# A nanobody against an Hsp20/alpha crystallin family protein

The target, from Thermodesulfobacteriota: MARDWFWLSCRHEIDRLFDTLVHTAWGQAPGAAPAWSPAVDVVEEDDRYRIEMDLPGVETNDLNITAEPGALRIEGVRRRRLPGGGTRQHLSERPAGPFRRSFRLPSDADPNTVRARLRDGVLVVEIGKRG

The starting nanobody (VHH): QVQLVESGGGLVQAGGSLRLSCAASGITFRRYYMAWYRQDPGKQRALVARINNNGYTVYDDSVKGRFTISRDNAKNTVHLQMNSLKPEDTAVYYCNAENLLSDEEYWGQGTQVTVSS

This is the structural model for those sequences.
């Protein structure tokens, strides 16, 4: 039972290297570098794995979830709100732009069972275990 | 106003081939998992083949090696190449589109495939 590697959550630069390896294995070129890295928790339950990711201000239409044997990629963009007339921005600390997290899944994770829900700025991805 | 429009069904002799096509509109196609389902009378729709948003494919065991699902993200189409057809492949085939972030699925109207012996 390979529980190795699915807890691996890389820092931004390591995420780019890991994502390159995953994209090469999937036959696709790596995407644009992410502008920020959402925080995640990974939980194992009796019959599933659950990933919870903080995505405040991200809409479902700006998310893309790809699940395949051994790999899960969650990517998207947090759009910067365009300033209206008469608006001056004095401080901008909230990250915006593209984001991407890639995870190596255990061999008993069944990518055909993946479901996701975004609510209150938290994305929950559930992945069932195969028998 | 999402629409999935199937084409390519019809009558074919056993051992023959058909290519089903599904044109999608009203969705951001490259984000969707696309699939073909079949329905026998009085039964629930059953998965035949699915292709994720990255091109990874899954097949029902009964069609592996005979059917191939593919997608063209530039044309917003998904296809099912059906080779070595058998009479038991006779069914109504439906195009399905699903993203993983909602309970909403979209379905085409279905296309009949009939394989005569």
């Amino acid at each position: 039972m390979a529980r190795d590697w699915f807890w691996l959550s890389c820092r931004h630069e390591i995420d780019r290297l890991f994502d390159t390896l995953v994209h090469t294995a999937w036959g696709q070129a790596p995407g644009a570098a992410p502008a920020w890295s959402p925080a995640v928790d990974v939980v194992e339950e009796d019959d599933r794995y659950r990933i919870e990711m903080d995505l405040p201000g991200v809409e479902t239409n700006d998310l893309n979830i790809t699940a395949e044997p051994g790999a899960l990629r969650i990517e998207g963009v947090r759009r910067r709100r365009l300033p209206g007339g008469g608006t001056r921005q004095h401080l901008s600390e909230r990250p915006a732009g593209p984001f991407r997290r890639s995870f190596r899944l255990p061999s008993d994770a069944d990518p055909n069972t993946v479901r996701a829900r975004l609510r209150d700025g938290v994305l929950v991805v559930e992945i069932g275990k195969r028998g | 106003q999402v629409q999935l429009v199937e084409s390519g069904g019809g009558l074919v002799q056993a051992g023959g081939s058909l290519r089903l096509s599904c044109a999608a509109s009203g969705i951001t196609f490259r984000r969707y998992y696309m699939a073909w389902y079949r329905q026998d009378p009085g039964k629930q729709r059953a998965l035949v083949a699915r292709i994720n948003n990255n091109g990874y494919t899954v097949y029902d065991d009964s069609v592996k090696g005979r059917f191939t699902i593919s997608r063209d993200n530039a044309k917003n189409t998904v296809h099912l190449q059906m080779n070595s057809l058998k009479p038991e492949d006779t069914a109504v085939y439906y195009c399905n589109a699903e993203n993983l972030l909602s309970d909403e699925e979209y379905w085409g109207q279905g296309t009949q495939v009939t394989v005569s012996s």

The site includes two target strand segments, Leu63 to Glu68 and Arg115 to Arg117, and adjoining loop residues such as Thr60, Pro69 and Asn112. Numbering is sequential along each chain and follows no antibody scheme. All structures and outcomes here are computational: a prediction, not an assay, decides how each design fares. Each round alters the best design so far and is compared with it.

## CDR2 and CDR3 along the target strands

Round 1. Note re R50Q+Y56S+L101R: it is predicted to weaken affinity greatly. In the starting binder's CDR2, Arg50 hydrogen-bonds to the backbone of target Asn112, and Tyr56 rests on target Glu68 and Pro69. In CDR3, Leu101 lies against target Thr60, Leu63, Ile65 and Ala116. The variant cannot be placed reliably. Putting a charge on that largely nonpolar patch may be costly, but the three effects cannot be separated.

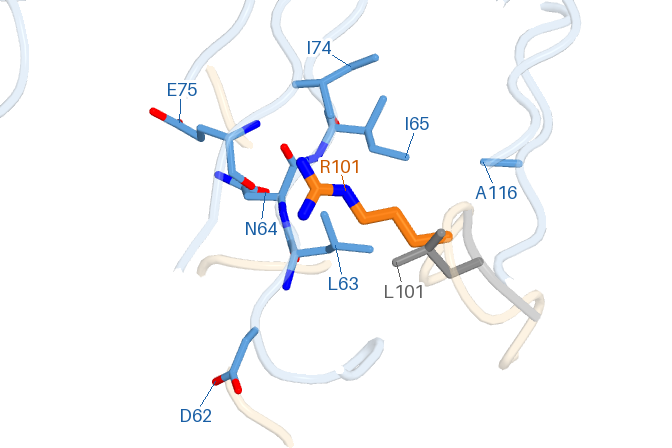
L101R overlaid on the earlier pose near target Leu63, Ile65 and Ala116, with the old side chain gray, the new one orange and target residues blue. Throughout, dashed lines are the polar contacts of just the one model drawn; the text goes by what most predictions agree on, which may be fewer bonds.

Round 2. The predicted effect of N52G on affinity is highly detrimental. The binder's Asn52, in CDR2, hydrogen-bonds to target Glu68 and the backbone of Ala67. Glycine has no side chain to make either bond and can loosen a loop, which may be why no dependable pose emerges.

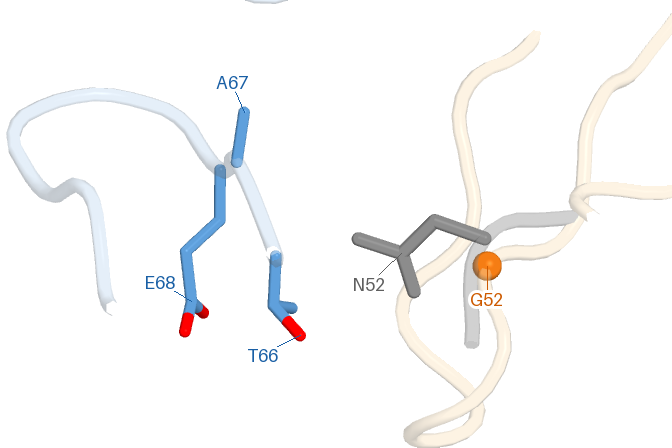
N52G beside target Thr66, Ala67 and Glu68.

Round 3. Following R50W+N54W+Y56F, the binder is expected to bind much more weakly. Besides changing positions 50 and 56, this removes CDR2's Asn54, which touches target Thr66 and hydrogen-bonds to Glu68. The binding mode becomes uncertain. Two bulky rings in place of polar side chains may crowd this face, though no single replacement can be blamed.

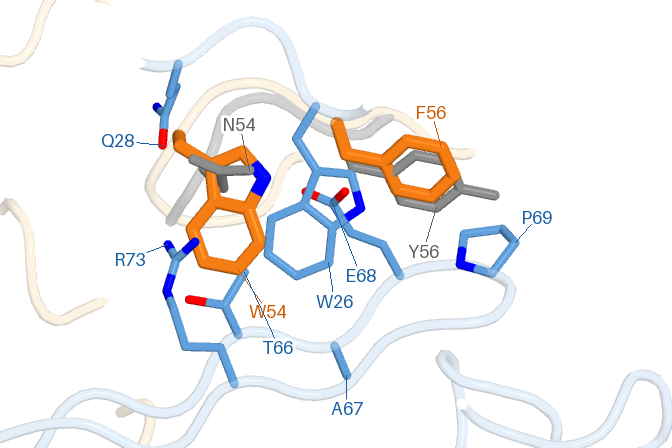
Y56F and N54W overlaid on the earlier pose near target Thr66, Glu68 and Pro69.

Round 4. The binder is changed by L100F, and the prediction is severe impairment. Leu100, in CDR3, nestles against target Ile65 and Val114 while its backbone pairs with that of Ala116. The variant has no trustworthy placement. Phenylalanine is also hydrophobic, so the difficulty is probably the size and shape of its ring.

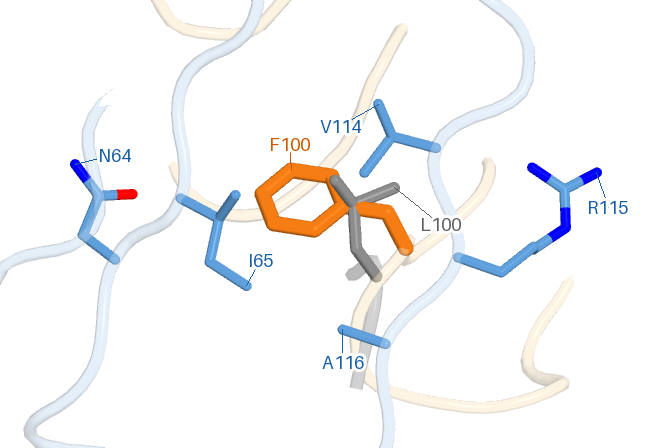
L100F beside target Ile65, Val114 and Ala116.

Round 5. Note re N53D: modelled affinity falls sharply. CDR2's Asn53 hydrogen-bonds to target Asn64, Thr66 and the backbone of Ile65, and the variant finds no settled pose. Aspartate has nearly the same shape, but it is charged and its side chain cannot donate a hydrogen bond. The strand probably needs a donor here.

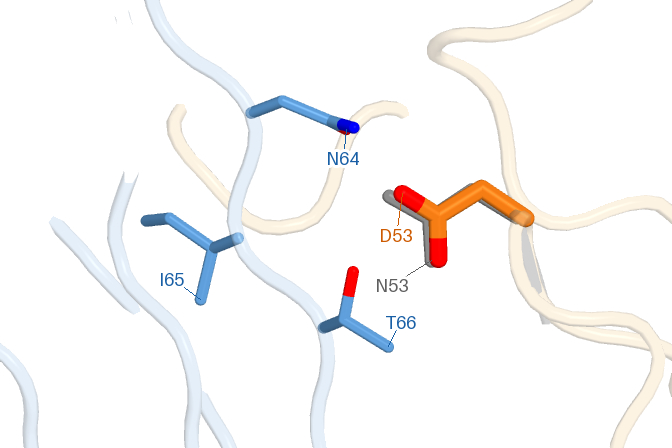
N53D overlaid on the earlier pose beside target Asn64, Ile65 and Thr66.

Round 6. The expected effect of N54Y on affinity is strongly detrimental. A large ring replaces the compact CDR2 amide lying against target Thr66 and Glu68, and the complex is no longer modelled with confidence. Either the extra bulk or loss of the amide's bond to Glu68 could be responsible.

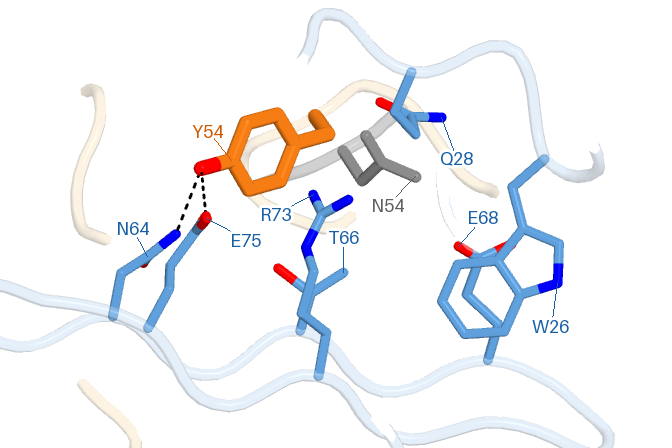
N54Y near target Thr66, Glu68 and Arg73.

Round 7. Following N54K, predicted binding is much weaker. Lysine at this CDR2 position could in principle pair with target Glu68, yet no convincing pose results. Tryptophan, tyrosine and lysine are all larger than asparagine, so limited room is a plausible common cause. The starting sequence remains the best design so far.

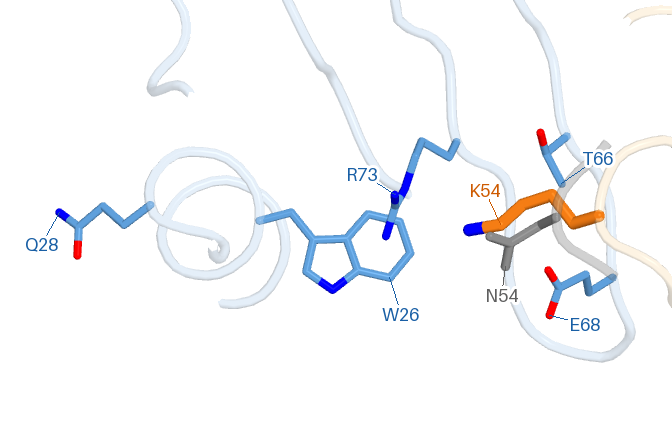
N54K near target Thr66, Glu68 and Arg73.

## The Ile65 patch and the Asn112 loop

Round 8. The binder is changed by L101Y, and the prediction is a large enhancement. The new CDR3 tyrosine keeps leucine's contacts with target Thr60, Leu63, Ile65 and Ala116, and adds a hydrogen bond to the Ile65 backbone. A ring tipped with a hydroxyl seems to suit a nonpolar patch bordered by exposed backbone.

Other contacts shift too. In CDR1, the binder's Tyr33 gives up its bonds to the backbone of target Ile65 and Ala67, bonding instead to that of Val114 and leaning on Asn112. Binder Asn52 gains a bond to the target's Pro111 backbone, while binder Asn53 loses its bond to Asn64. The benefit may come partly from this rearrangement. L101Y is carried forward.

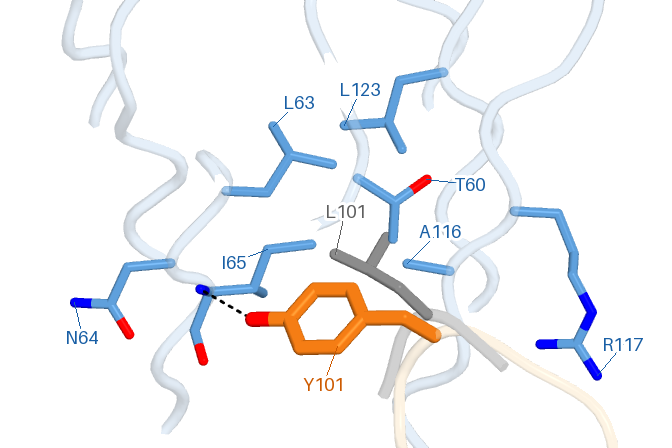
L101Y among target Thr60, Leu63, Ile65 and Ala116.

Round 9. Note re T57A: it improves predicted affinity. This CDR2 position only grazes target Asn112, both as threonine and as alanine, so the contacts do not explain the gain. T57A joins the best design so far.

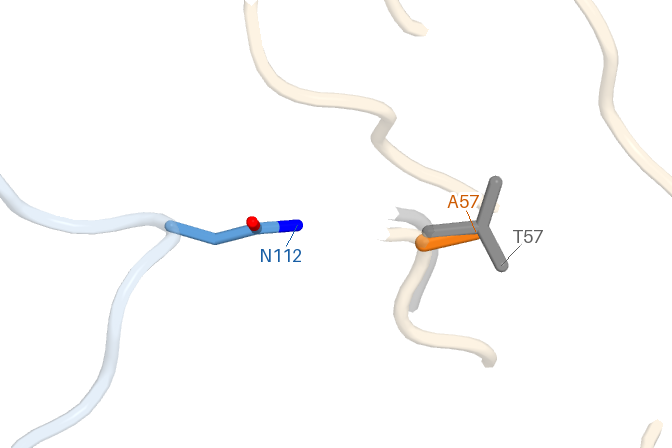
T57A near target Asn112.

Round 10. The computed effect of R50K+N54A+V58N on affinity is beneficial. All three replacements lie in CDR2. Arg50 sits near the like charge of target Arg115; Lys50 is free of that close approach, keeps the bond to the target's Asn112 backbone, packs against that residue and adds a bond from its own backbone. Asn58 preserves valine's contact with Asn112 and adds a hydrogen bond. Asn54, which by now only rests on target Thr66, becomes an alanine that brushes the strand.

Binder Asn52 also trades its bond to target Pro111 for one to Asn112. The richer polar network around Asn112 may explain the gain, although no replacement is tested alone. All three are kept.

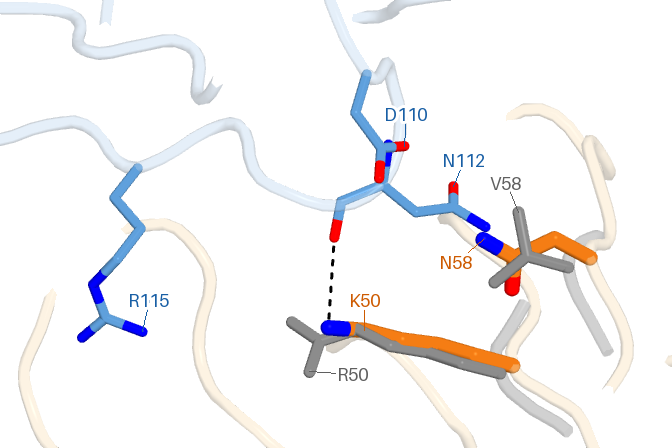
R50K and V58N near target Asp110, Asn112 and Arg115.

## Packing and charge across the three CDRs

Round 11. Following Y33L+L100I+Y101L, the binder is predicted to bind far more weakly. In CDR1, Leu33 still meets target Asn112 but loses tyrosine's packing and hydrogen bond with Val114. In CDR3, Ile100 keeps the backbone pairing with target Ala116 but loses Ile65, Val114 and a backbone bond to Arg117. Leu101 touches only Thr60 and Ala116. Binder Arg31 also shifts from the backbone of target Thr60 and Leu63 to Asn61. The centre of the interface appears underfilled, though the blame cannot be divided.

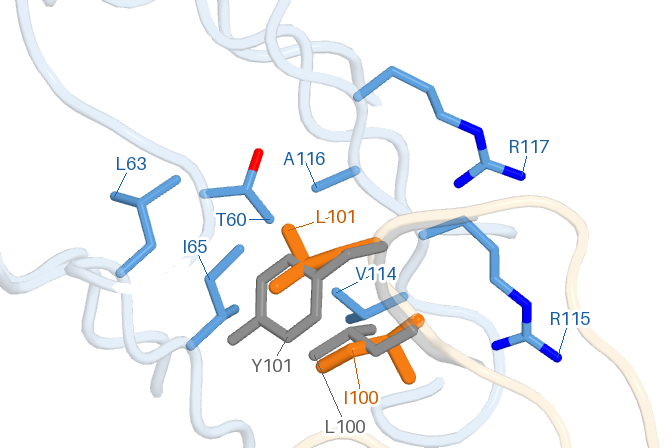
Y101L and L100I near target Leu63, Ile65, Val114 and Ala116.

Round 12. The binder is changed by N53G+Y56R+D103N, and major impairment is expected. In CDR2, this removes Asn53's bond to the target's Ile65 backbone and the Tyr56 ring that now covers target Pro69, Pro111 and Asn112. In CDR3, it neutralizes Asp103, the salt-bridge partner of target Arg117. No reliable complex emerges, and any of these losses could contribute.

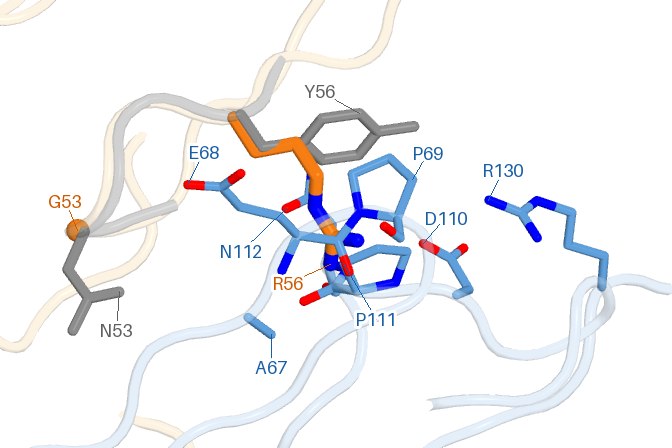
Y56R and N53G overlaid on the earlier pose near target Glu68, Pro69, Pro111 and Asn112.

Round 13. Note re Y56F+E98R+Y101F: it greatly weakens predicted affinity. Both binder tyrosines lose their hydroxyls, including the one at 101 that can bond to the target's Ile65 backbone. CDR3's Glu98, which forms a salt bridge with target Arg115, becomes positive. The pose is left in doubt. Charge repulsion is a reasonable suspect, but it is not isolated here.

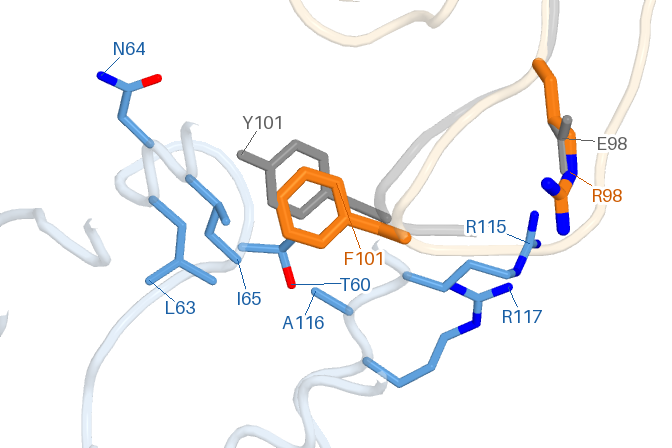
Y101F and E98R overlaid on the earlier pose near target Ile65, Arg115 and Ala116.

Round 14. The modelled effect of E98Q on affinity is detrimental. Glutamine keeps the shape of this CDR3 glutamate without its charge, and the salt bridge to target Arg115 dwindles to a faint touch. Binder Asn52 regains its bond to the target's Pro111 backbone, apparently without compensating. The negative charge itself seems useful.

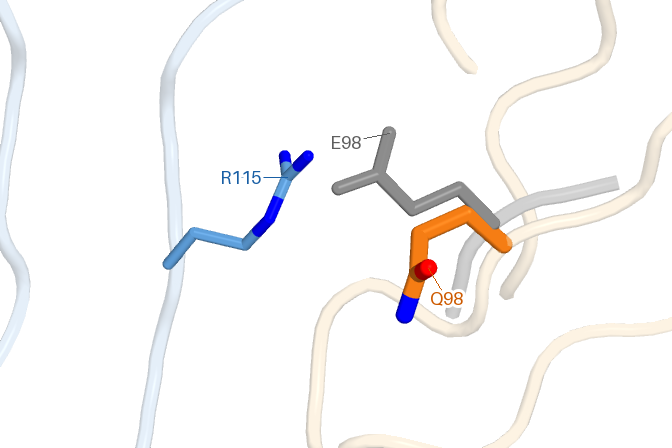
E98Q beside target Arg115.

## Hydrogen bonds to the target backbone

Round 15. Following N52L, expected binding is far weaker. CDR2's Asn52 bonds to the backbone of target Ala67 and to Asn112, whereas leucine merely lies against Pro111 and Asn112. Binder Tyr33, Lys50 and Tyr56 each lose an interaction with Asn112, despite new bonds from binder Arg30 to the backbone of target Asn61 and Leu63. Together with N52G, this suggests that position 52 needs its polar amide.

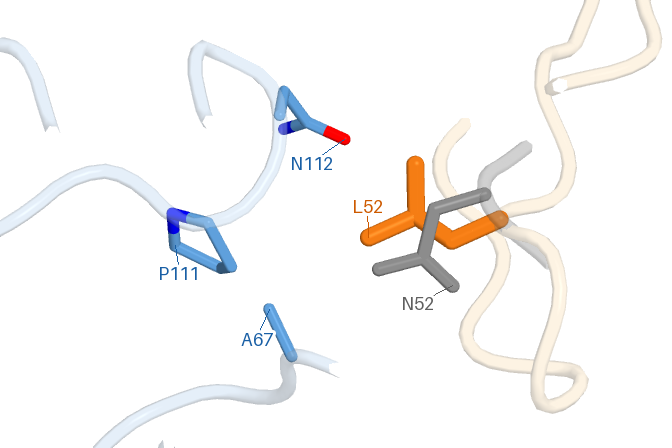
N52L among target Ala67, Pro111 and Asn112.

Round 16. The binder is changed by R31E, and the predicted impairment is large. Arg31, in CDR1, hydrogen-bonds to the backbone of target Thr60 and Leu63. Glutamate is shorter and cannot donate to backbone carbonyls, which may explain why the variant has no credible placement.

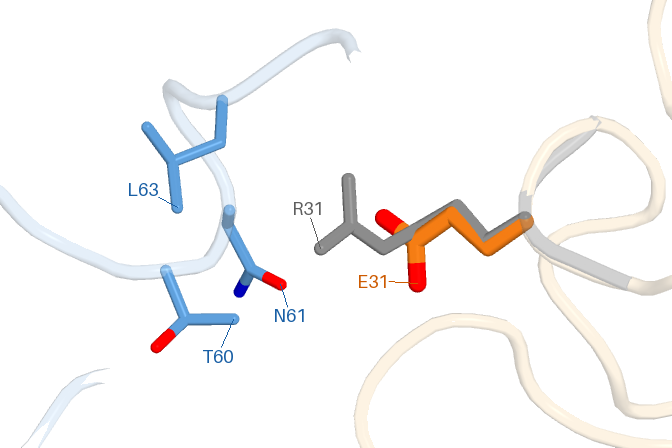
R31E overlaid on the earlier pose near target Thr60, Asn61 and Leu63.

Round 17. Note re Y101L: computed affinity drops steeply. Restoring leucine in CDR3 removes the ring and its hydrogen bond to the target's Ile65 backbone, and the pose becomes uncertain. This agrees with round 8: tyrosine seems to matter here even after the CDR2 replacements.

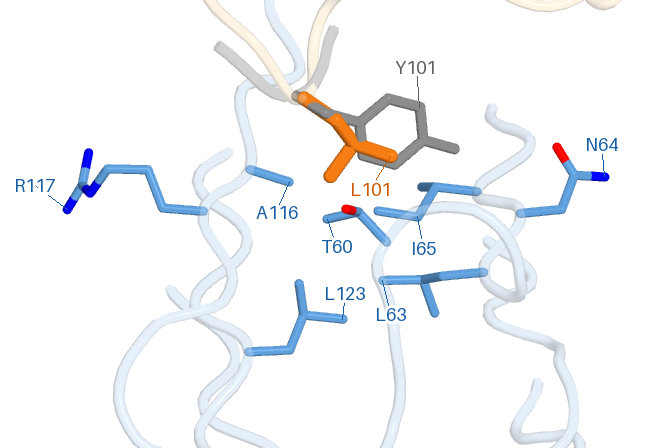
Y101L among target Thr60, Leu63, Ile65 and Ala116.

## What this target wants from a binder

The overall best design comes from round 10 and carries R50K+N54A+T57A+V58N+L101Y. Its interface is modelled with confidence, and it is predicted to bind far better than the starting nanobody.

Its sequence: QVQLVESGGGLVQAGGSLRLSCAASGITFRRYYMAWYRQDPGKQRALVAKINNAGYANYDDSVKGRFTISRDNAKNTVHLQMNSLKPEDTAVYYCNAENLYSDEEYWGQGTQVTVSS

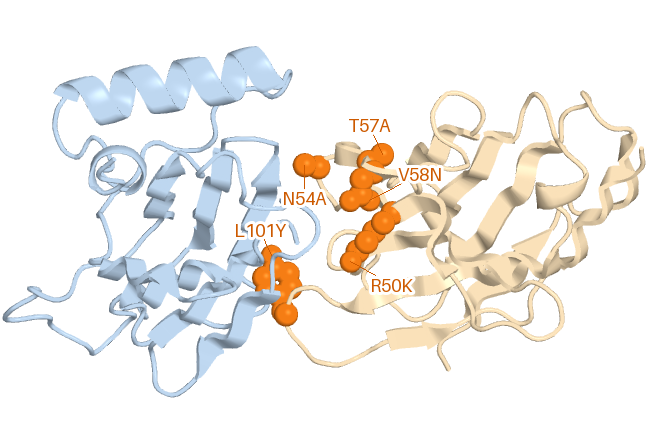
The whole final complex, with the target pale blue, the binder pale orange and side chains that differ from the start shown as orange spheres.

The predictions favor covering the patch around target Ile65 and Ala116 with leucine at binder position 100 and tyrosine at 101, combining nonpolar packing with backbone hydrogen bonds. They also favor side chains that can donate to the target backbone: Arg31 at Thr60 and Leu63, Asn53 at Ile65, and Asn52 at Ala67.

Around target Asn112, the favored arrangement is binder Lys50, Asn52 and Asn58, flanked by Tyr33 and Tyr56. Acidic residues at binder positions 98 and 103 meet target Arg115 and Arg117. Of these, only positions 52 and 98 are tested singly. Alanine is preferred to threonine at 57, for no evident reason.

The predictions argue against bulky or long side chains at binder position 54, phenylalanine at 100, leucine at 101, glycine or leucine at 52, negative charge at 31 or 53, and removing the charge at 98.